Engineer: The target is a DUF7668 domain-containing protein.

Target sequence: MIKYELGEEMISAEKIVEKVVNSISEANYSKITEIVDNLDCLTISEIEECAEGFKSINHLERFDSYGIPCSFKPKYEYHQLKFYKWNDGKGMSCEYDLTTDGDLNDLTLMIDFYYEENMLRSVFKDLHVL

Starting minibinder sequence: SPGEAEVERLVELLMTIARYRDRMQNSPEGTVDRPFYQEYQELLREYKRRLRALVDEVAGPEASLGEKRQVGWNLWLRIMGRALWRLRREAQ

Structure prediction before any mutation:
Amino acid sequence: MIKYELGEEMISAEKIVEKVVNSISEANYSKITEIVDNLDCLTISEIEECAEGFKSINHLERFDSYGIPCSFKPKYEYHQLKFYKWNDGKGMSCEYDLTTDGDLNDLTLMIDFYYEENMLRSVFKDLHVL
Amino acid sequence: SPGEAEVERLVELLMTIARYRDRMQNSPEGTVDRPFYQEYQELLREYKRRLRALVDEVAGPEASLGEKRQVGWNLWLRIMGRALWRLRREAQ
């Protein structure tokens, strides 16, 4: 778990998201278990199979690291990193849209964050195509 | 064609998922009902599970991993195309 200050939960969660995105970018999937507290109903092998399979079928050399500017510029408000705060106040869900060379891949990282006192507990939920 | 009934079930499931996502994206202030978001996550998992099963059925037991991936991509394009078309007609 990672500490957070009141009002800084998204900043602290973003640091976890950055580390996970960078691990996927480096194709170092086993590092994810060092970053998040839990994996929900999937294994590192399944995450690797999803990411490598997606790159193979779509002829991608790599996924971008965190912070590469996204080229998607719709007329509506778009955020590559989205937080959905739960209305029960117990946590939030996070979605991050992966890119390659700044272009969206239609592959989304999903992580849930639980507030446990002054700590965040992170749960890797899915790497999903939709 | 083989698996057509399951394709139709996946189209309906994807339409349901799209309606959930639309509600979340139109929620004021960026908050979400936790049970509703959890249902959305469960729908995504059910869709993935059913699509994998359909891929295995269509590709057959002797298919390579590459052949299964290509079948999965082709099925996904069919399902997504039908779901988007039907959602647009509902909005008319």

All structures and binding effects discussed here are computed, not measured.

The first step changes the binder's Q to K at position 41 and L to M at position 44, in helix 2. What happens?

Analyst: Predicted binding is weaker, so the start remains the incumbent. Q41 hydrogen-bonds to target D112, and L44 rests against target M110, H128 and L130. The variant cannot be placed reliably, leaving the cause unclear.

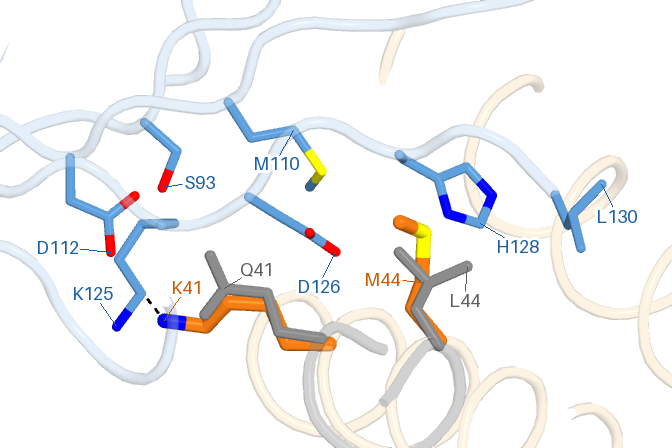
Substitutions Q to K at position 41 and L to M at position 44 near target D112 and M110, with old side chains gray, new ones orange and target residues blue. The close-ups each come from a single predicted structure, whose polar contacts are dashed; the text counts only contacts that most of the models share.

Engineer: What about V to F at loop position 32, with Q to L at position 41?

Analyst: That scores far below the incumbent, with no dependable bound structure. V32 lies against target Y84 and W86 while its backbone pairs with K85 and N87. Phenylalanine may crowd that arrangement, and leucine cannot make glutamine's hydrogen bond; either could matter.

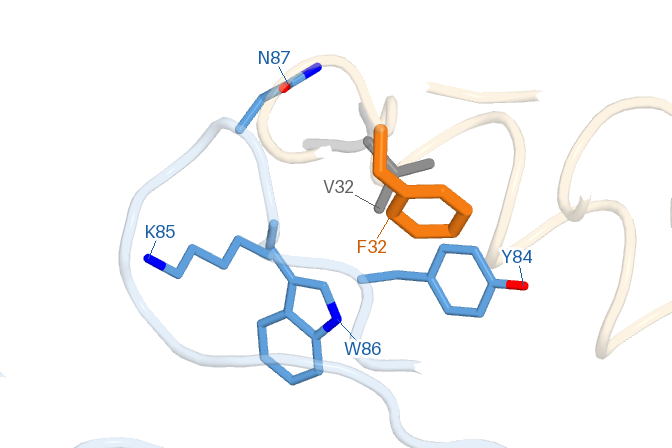
V to F at position 32, beside target Y84, K85, W86 and N87.

Engineer: And in helix 3, W to L at position 76 with M to R at position 80?

Analyst: Predicted affinity increases greatly, and both substitutions carry forward. M80 only grazes target L130, whereas R80 lies against it, hydrogen-bonds to its backbone and forms a salt bridge with target D106. The smaller L76 keeps tryptophan's contact with target V129 but loses L130. Arginine's polar bonds plausibly drive the gain, though the pair is not separated.

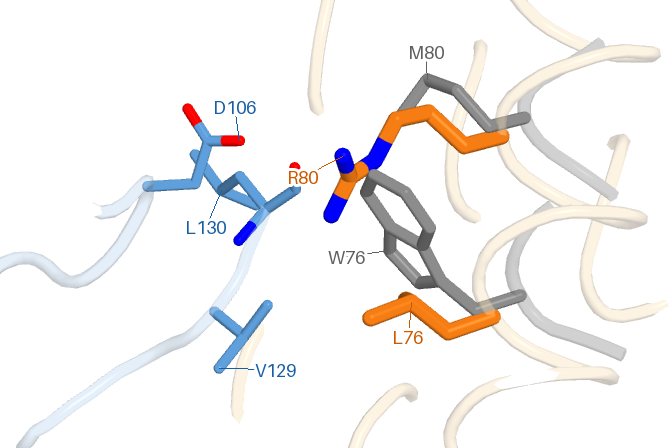
W to L at position 76 and M to R at position 80, with target D106, V129 and L130.

Engineer: Suppose those change again, L to F at position 76 and R to N at position 80?

Analyst: The calculation strongly disfavors that. F76 reaches target V129 and L130, but short, neutral N80 holds no lasting contact, and binder K48 loses its hydrogen bond to the target's L127 backbone. Extra aromatic packing apparently cannot replace the lost interactions.

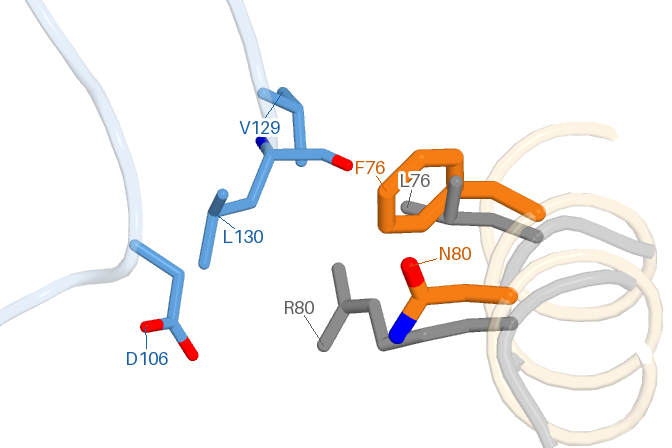
L to F at position 76 and R to N at position 80, with target D106, V129 and L130.

Engineer: How do L to I at position 44 and R to K at position 52 fare, in helix 2?

Analyst: Predicted binding is stronger, making this the incumbent. I44 meets the same target residues as leucine, M110, H128 and L130, while K52 gives up arginine's salt bridge to target E46. Binder Y37 and Y40 now contact M110, and binder L14 reaches L130, so improved hydrophobic fit may outweigh that loss.

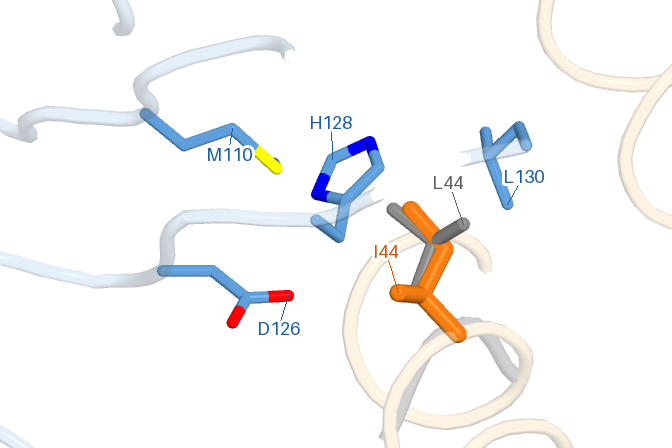
L to I at position 44, among target M110, H128 and L130.

Engineer: What does M to I at position 24, in helix 1, do alone?

Analyst: It scores above the incumbent and is kept. Both side chains sit against target Y84, but the branched, less flexible isoleucine may fit the ring better. Elsewhere, binder Y37 gains a hydrogen bond to target E95 and leaves M110, while binder R21 and Y40 lose their bonds to E95, so the benefit could be indirect.

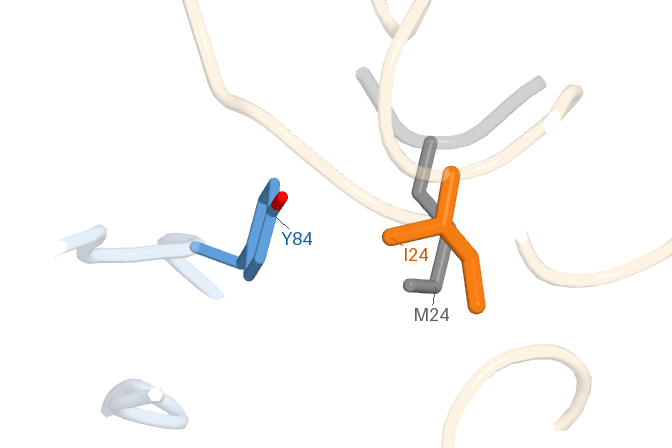
M to I at position 24, next to target Y84.

Engineer: And R to V at position 45, in helix 2?

Analyst: Predicted affinity is about unchanged, so R45 stays. Arginine bonds to both the backbone and carboxylate of target D40 but sits near the target's positive K125. Valine instead touches target C41. Lost attraction may be balanced by new packing and less repulsion.

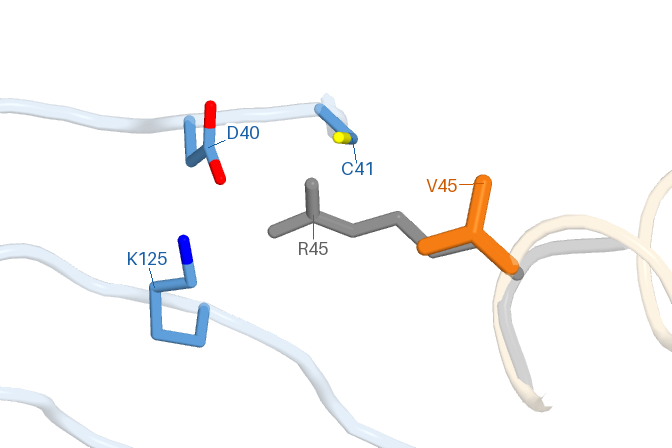
R to V at position 45, with target D40, C41 and K125.

Engineer: In the loop, how about G to Q at position 30?

Analyst: It scores level with the incumbent and is not kept. Either residue hydrogen-bonds to target K85 backbone to backbone, which needs no particular side chain.

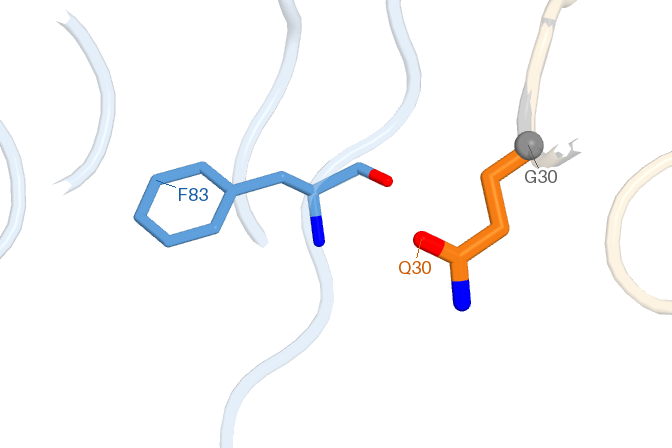
G to Q at position 30, near target F83.

Engineer: This step pairs I to V at position 17 with Q to R at position 25, in helix 1. The result?

Analyst: Predicted binding hardly moves, and neither is adopted. V17 contacts target L130, which I17 only brushes. Q25 skims target K82 and Y84, while R25 puts positive charge near K82. These effects may be small or may cancel.

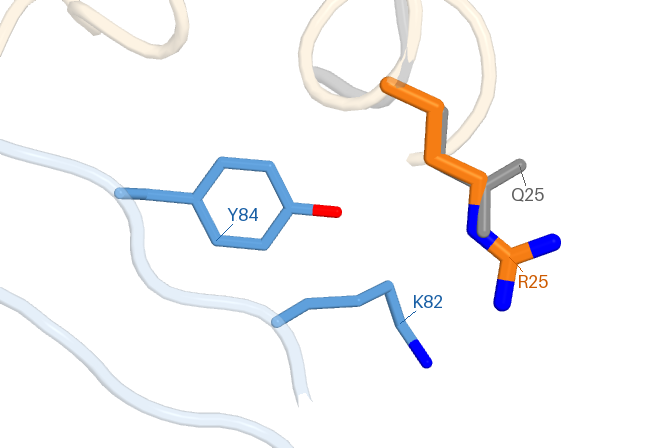
Q to R at position 25, beside target K82 and Y84.

Engineer: Back in helix 2, Y to S at position 37 with Q to E at position 41?

Analyst: Predicted affinity decreases. Y37 lies against target Y84 and S93 and hydrogen-bonds to E95; little serine scarcely reaches the surface. E41 gains contact with target M110 and a salt bridge to K125, but faces the negative D112 that glutamine bonds to. Binder R34 also switches from target D88 to D112. Both lost packing and repulsion may contribute.

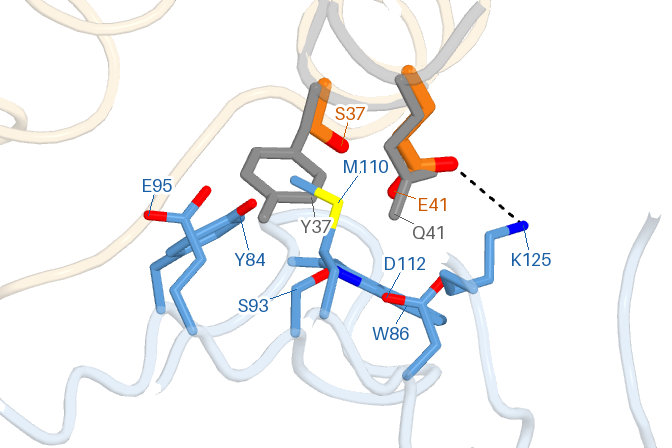
Y to S at position 37 and Q to E at position 41, with target Y84, E95, D112 and K125.

Engineer: What of R to Y at position 34 and Y to G at position 37, in the same helix?

Analyst: The pair is predicted to be severely damaging, and no trustworthy complex emerges. R34 rests on target W86 and pairs with D88, a salt bridge tyrosine cannot make. Glycine removes the Y37 ring and may also loosen the helix.

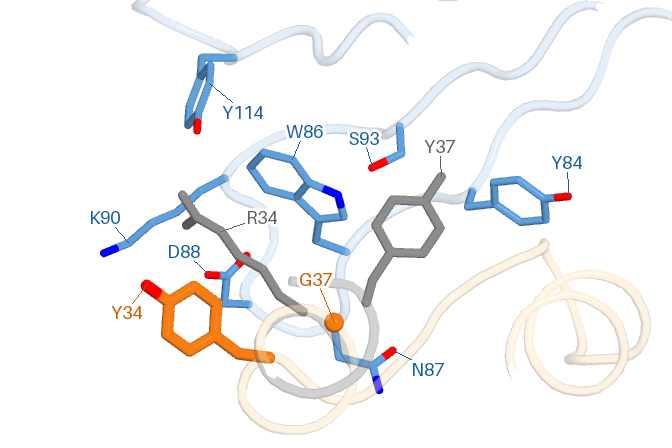
R to Y at position 34 and Y to G at position 37, with target Y84, W86, D88 and S93.

Engineer: And Q to D at position 41, with W to E at position 85 in helix 3?

Analyst: Predicted binding is much weaker. D41 trades the hydrogen bond to target D112 for a salt bridge with K125, and sits near the target's negative D40. Binder position 85 makes no stable contact either way, so suspicion falls on adding an acid among acids.

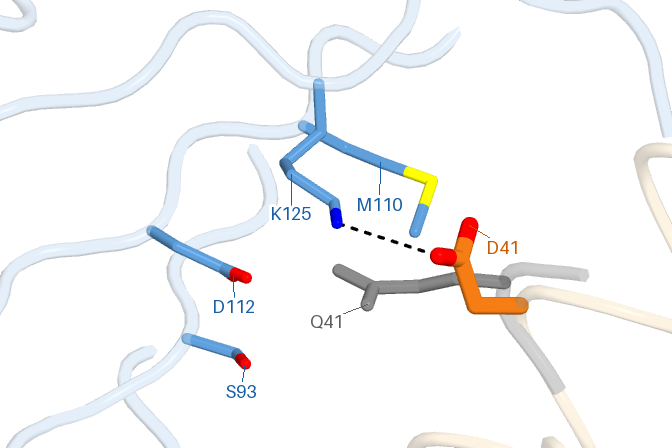
Q to D at position 41, near target M110, D112 and K125.

Engineer: Within helix 3, what follows from R to T at position 69 and R to Y at position 80?

Analyst: The variant scores far below the incumbent. T69 touches target I57 and Y80 touches target L130, but the arginines' salt bridges to target E49 and D106 vanish, along with the bond to the L130 backbone. Neutral packing seems a poor substitute at one or both sites.

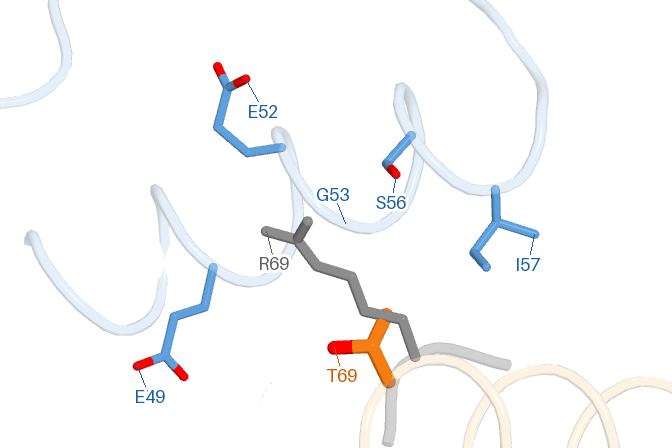
R to T at position 69, with target E49, G53 and I57.

Engineer: How does D to A at loop position 33 compare?

Analyst: It is predicted to be tolerated, without gain, so D33 stays. The hydrogen bonds from binder D33 and R34 to target N87 go, as does binder V32's contact with target W86, suggesting these add little.

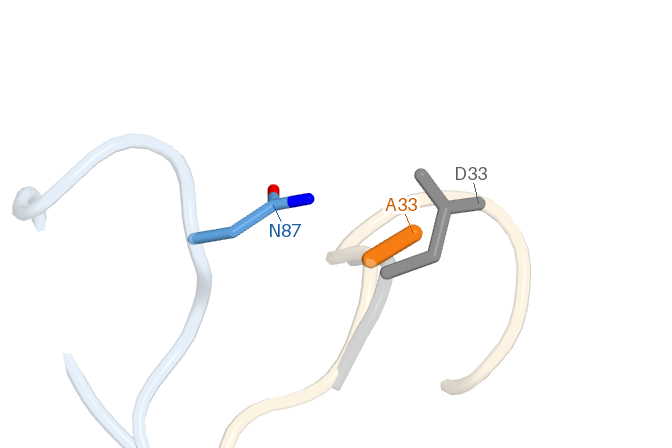
D to A at position 33, beside target N87.

Engineer: Then Q to F at position 25 with R to K at position 34?

Analyst: The calculation has no real preference, and the incumbent stands. Lysine preserves arginine's contacts with target W86, N87 and D88, so either long, positive side chain seems to serve. F25 finds target Y76 without evident benefit.

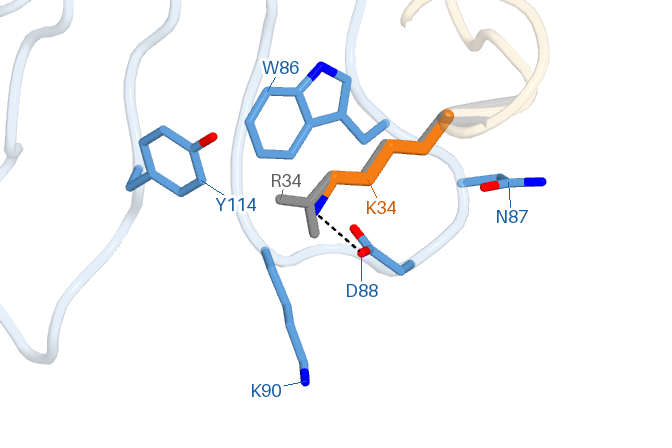
R to K at position 34, with target W86, N87 and D88.

Engineer: What about D to K at position 33 and Q to M at position 41?

Analyst: Predicted affinity decreases sharply. Both exchange hydrogen bonds for packing, K33 against target N87 and M41 against target M110 and K125. Since alanine is tolerated at 33, losing the bond to target D112 is the likelier cause, although lysine may carry its own cost.

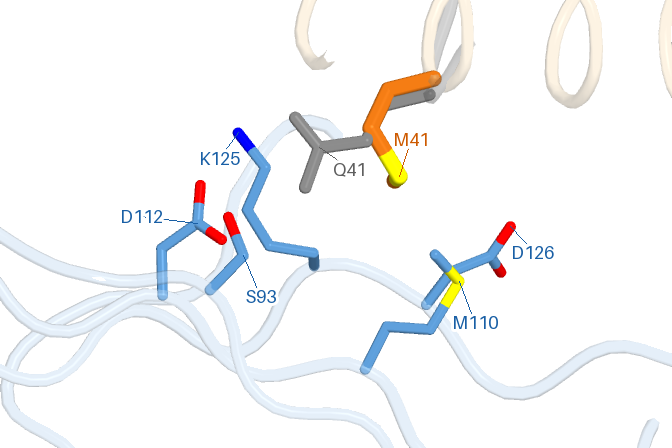
Q to M at position 41, among target M110, D112 and K125.

Engineer: And R to Q at position 69, with W to E at position 85?

Analyst: Predicted binding is essentially the same, and neither carries forward. Q69 only skims target E49, G53 and S56, so the E49 salt bridge looks dispensable. That points toward binder positions 80 and 41 in the earlier losing pairs involving 69 and 85.

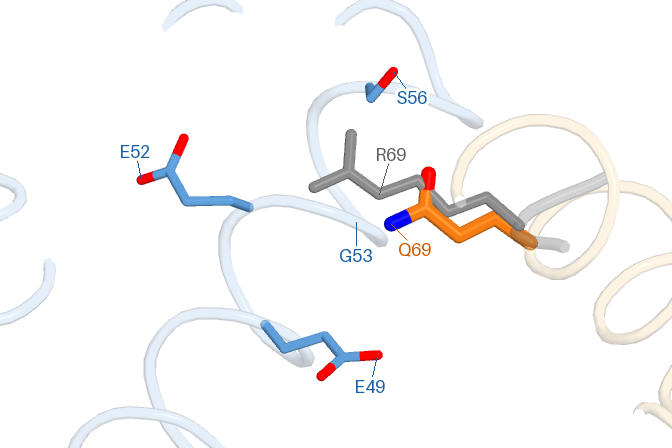
R to Q at position 69, near target E49, G53 and S56.

Engineer: Which design ranks highest overall?

Analyst: The one carrying I24, I44, K52, L76 and R80, whose predicted binding is far stronger than the start's.

Its sequence: SPGEAEVERLVELLMTIARYRDRIQNSPEGTVDRPFYQEYQELIREYKRRLKALVDEVAGPEASLGEKRQVGWNLLLRIRGRALWRLRREAQ

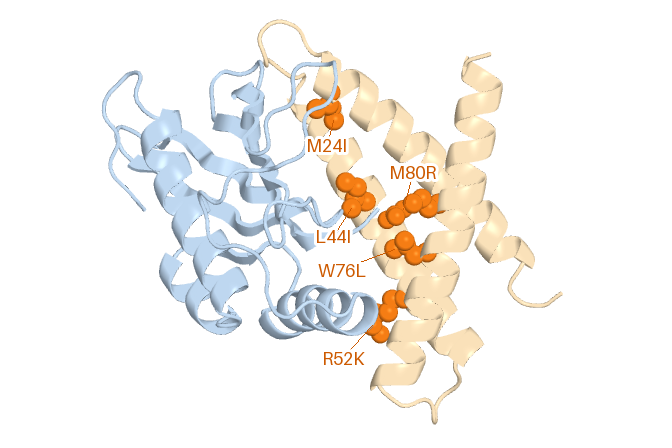
The whole final complex, with the target pale blue, the binder pale orange and side chains that differ from the start as orange spheres.

Engineer: So what does this target want from a binder?

Analyst: The predictions favor hydrophobic packing combined with well-placed polar groups. For packing, that means isoleucine at 24, valine at 32 and tyrosine at 37 around target Y84, isoleucine at 44 against target M110, H128 and L130, and leucine at 76 on target V129. For polar contacts, they favor arginine at 80 for target D106 and the L130 backbone, neutral glutamine at 41 for target D112, and arginine or lysine at 34 for target D88.

Binder positions 30, 33, 45 and 69 each accept at least one alternative. The calculation disfavors variants with charged or hydrophobic residues at 41, neutral ones at 80, small ones at 37 or phenylalanine at 32, though these cautions all rest on paired substitutions.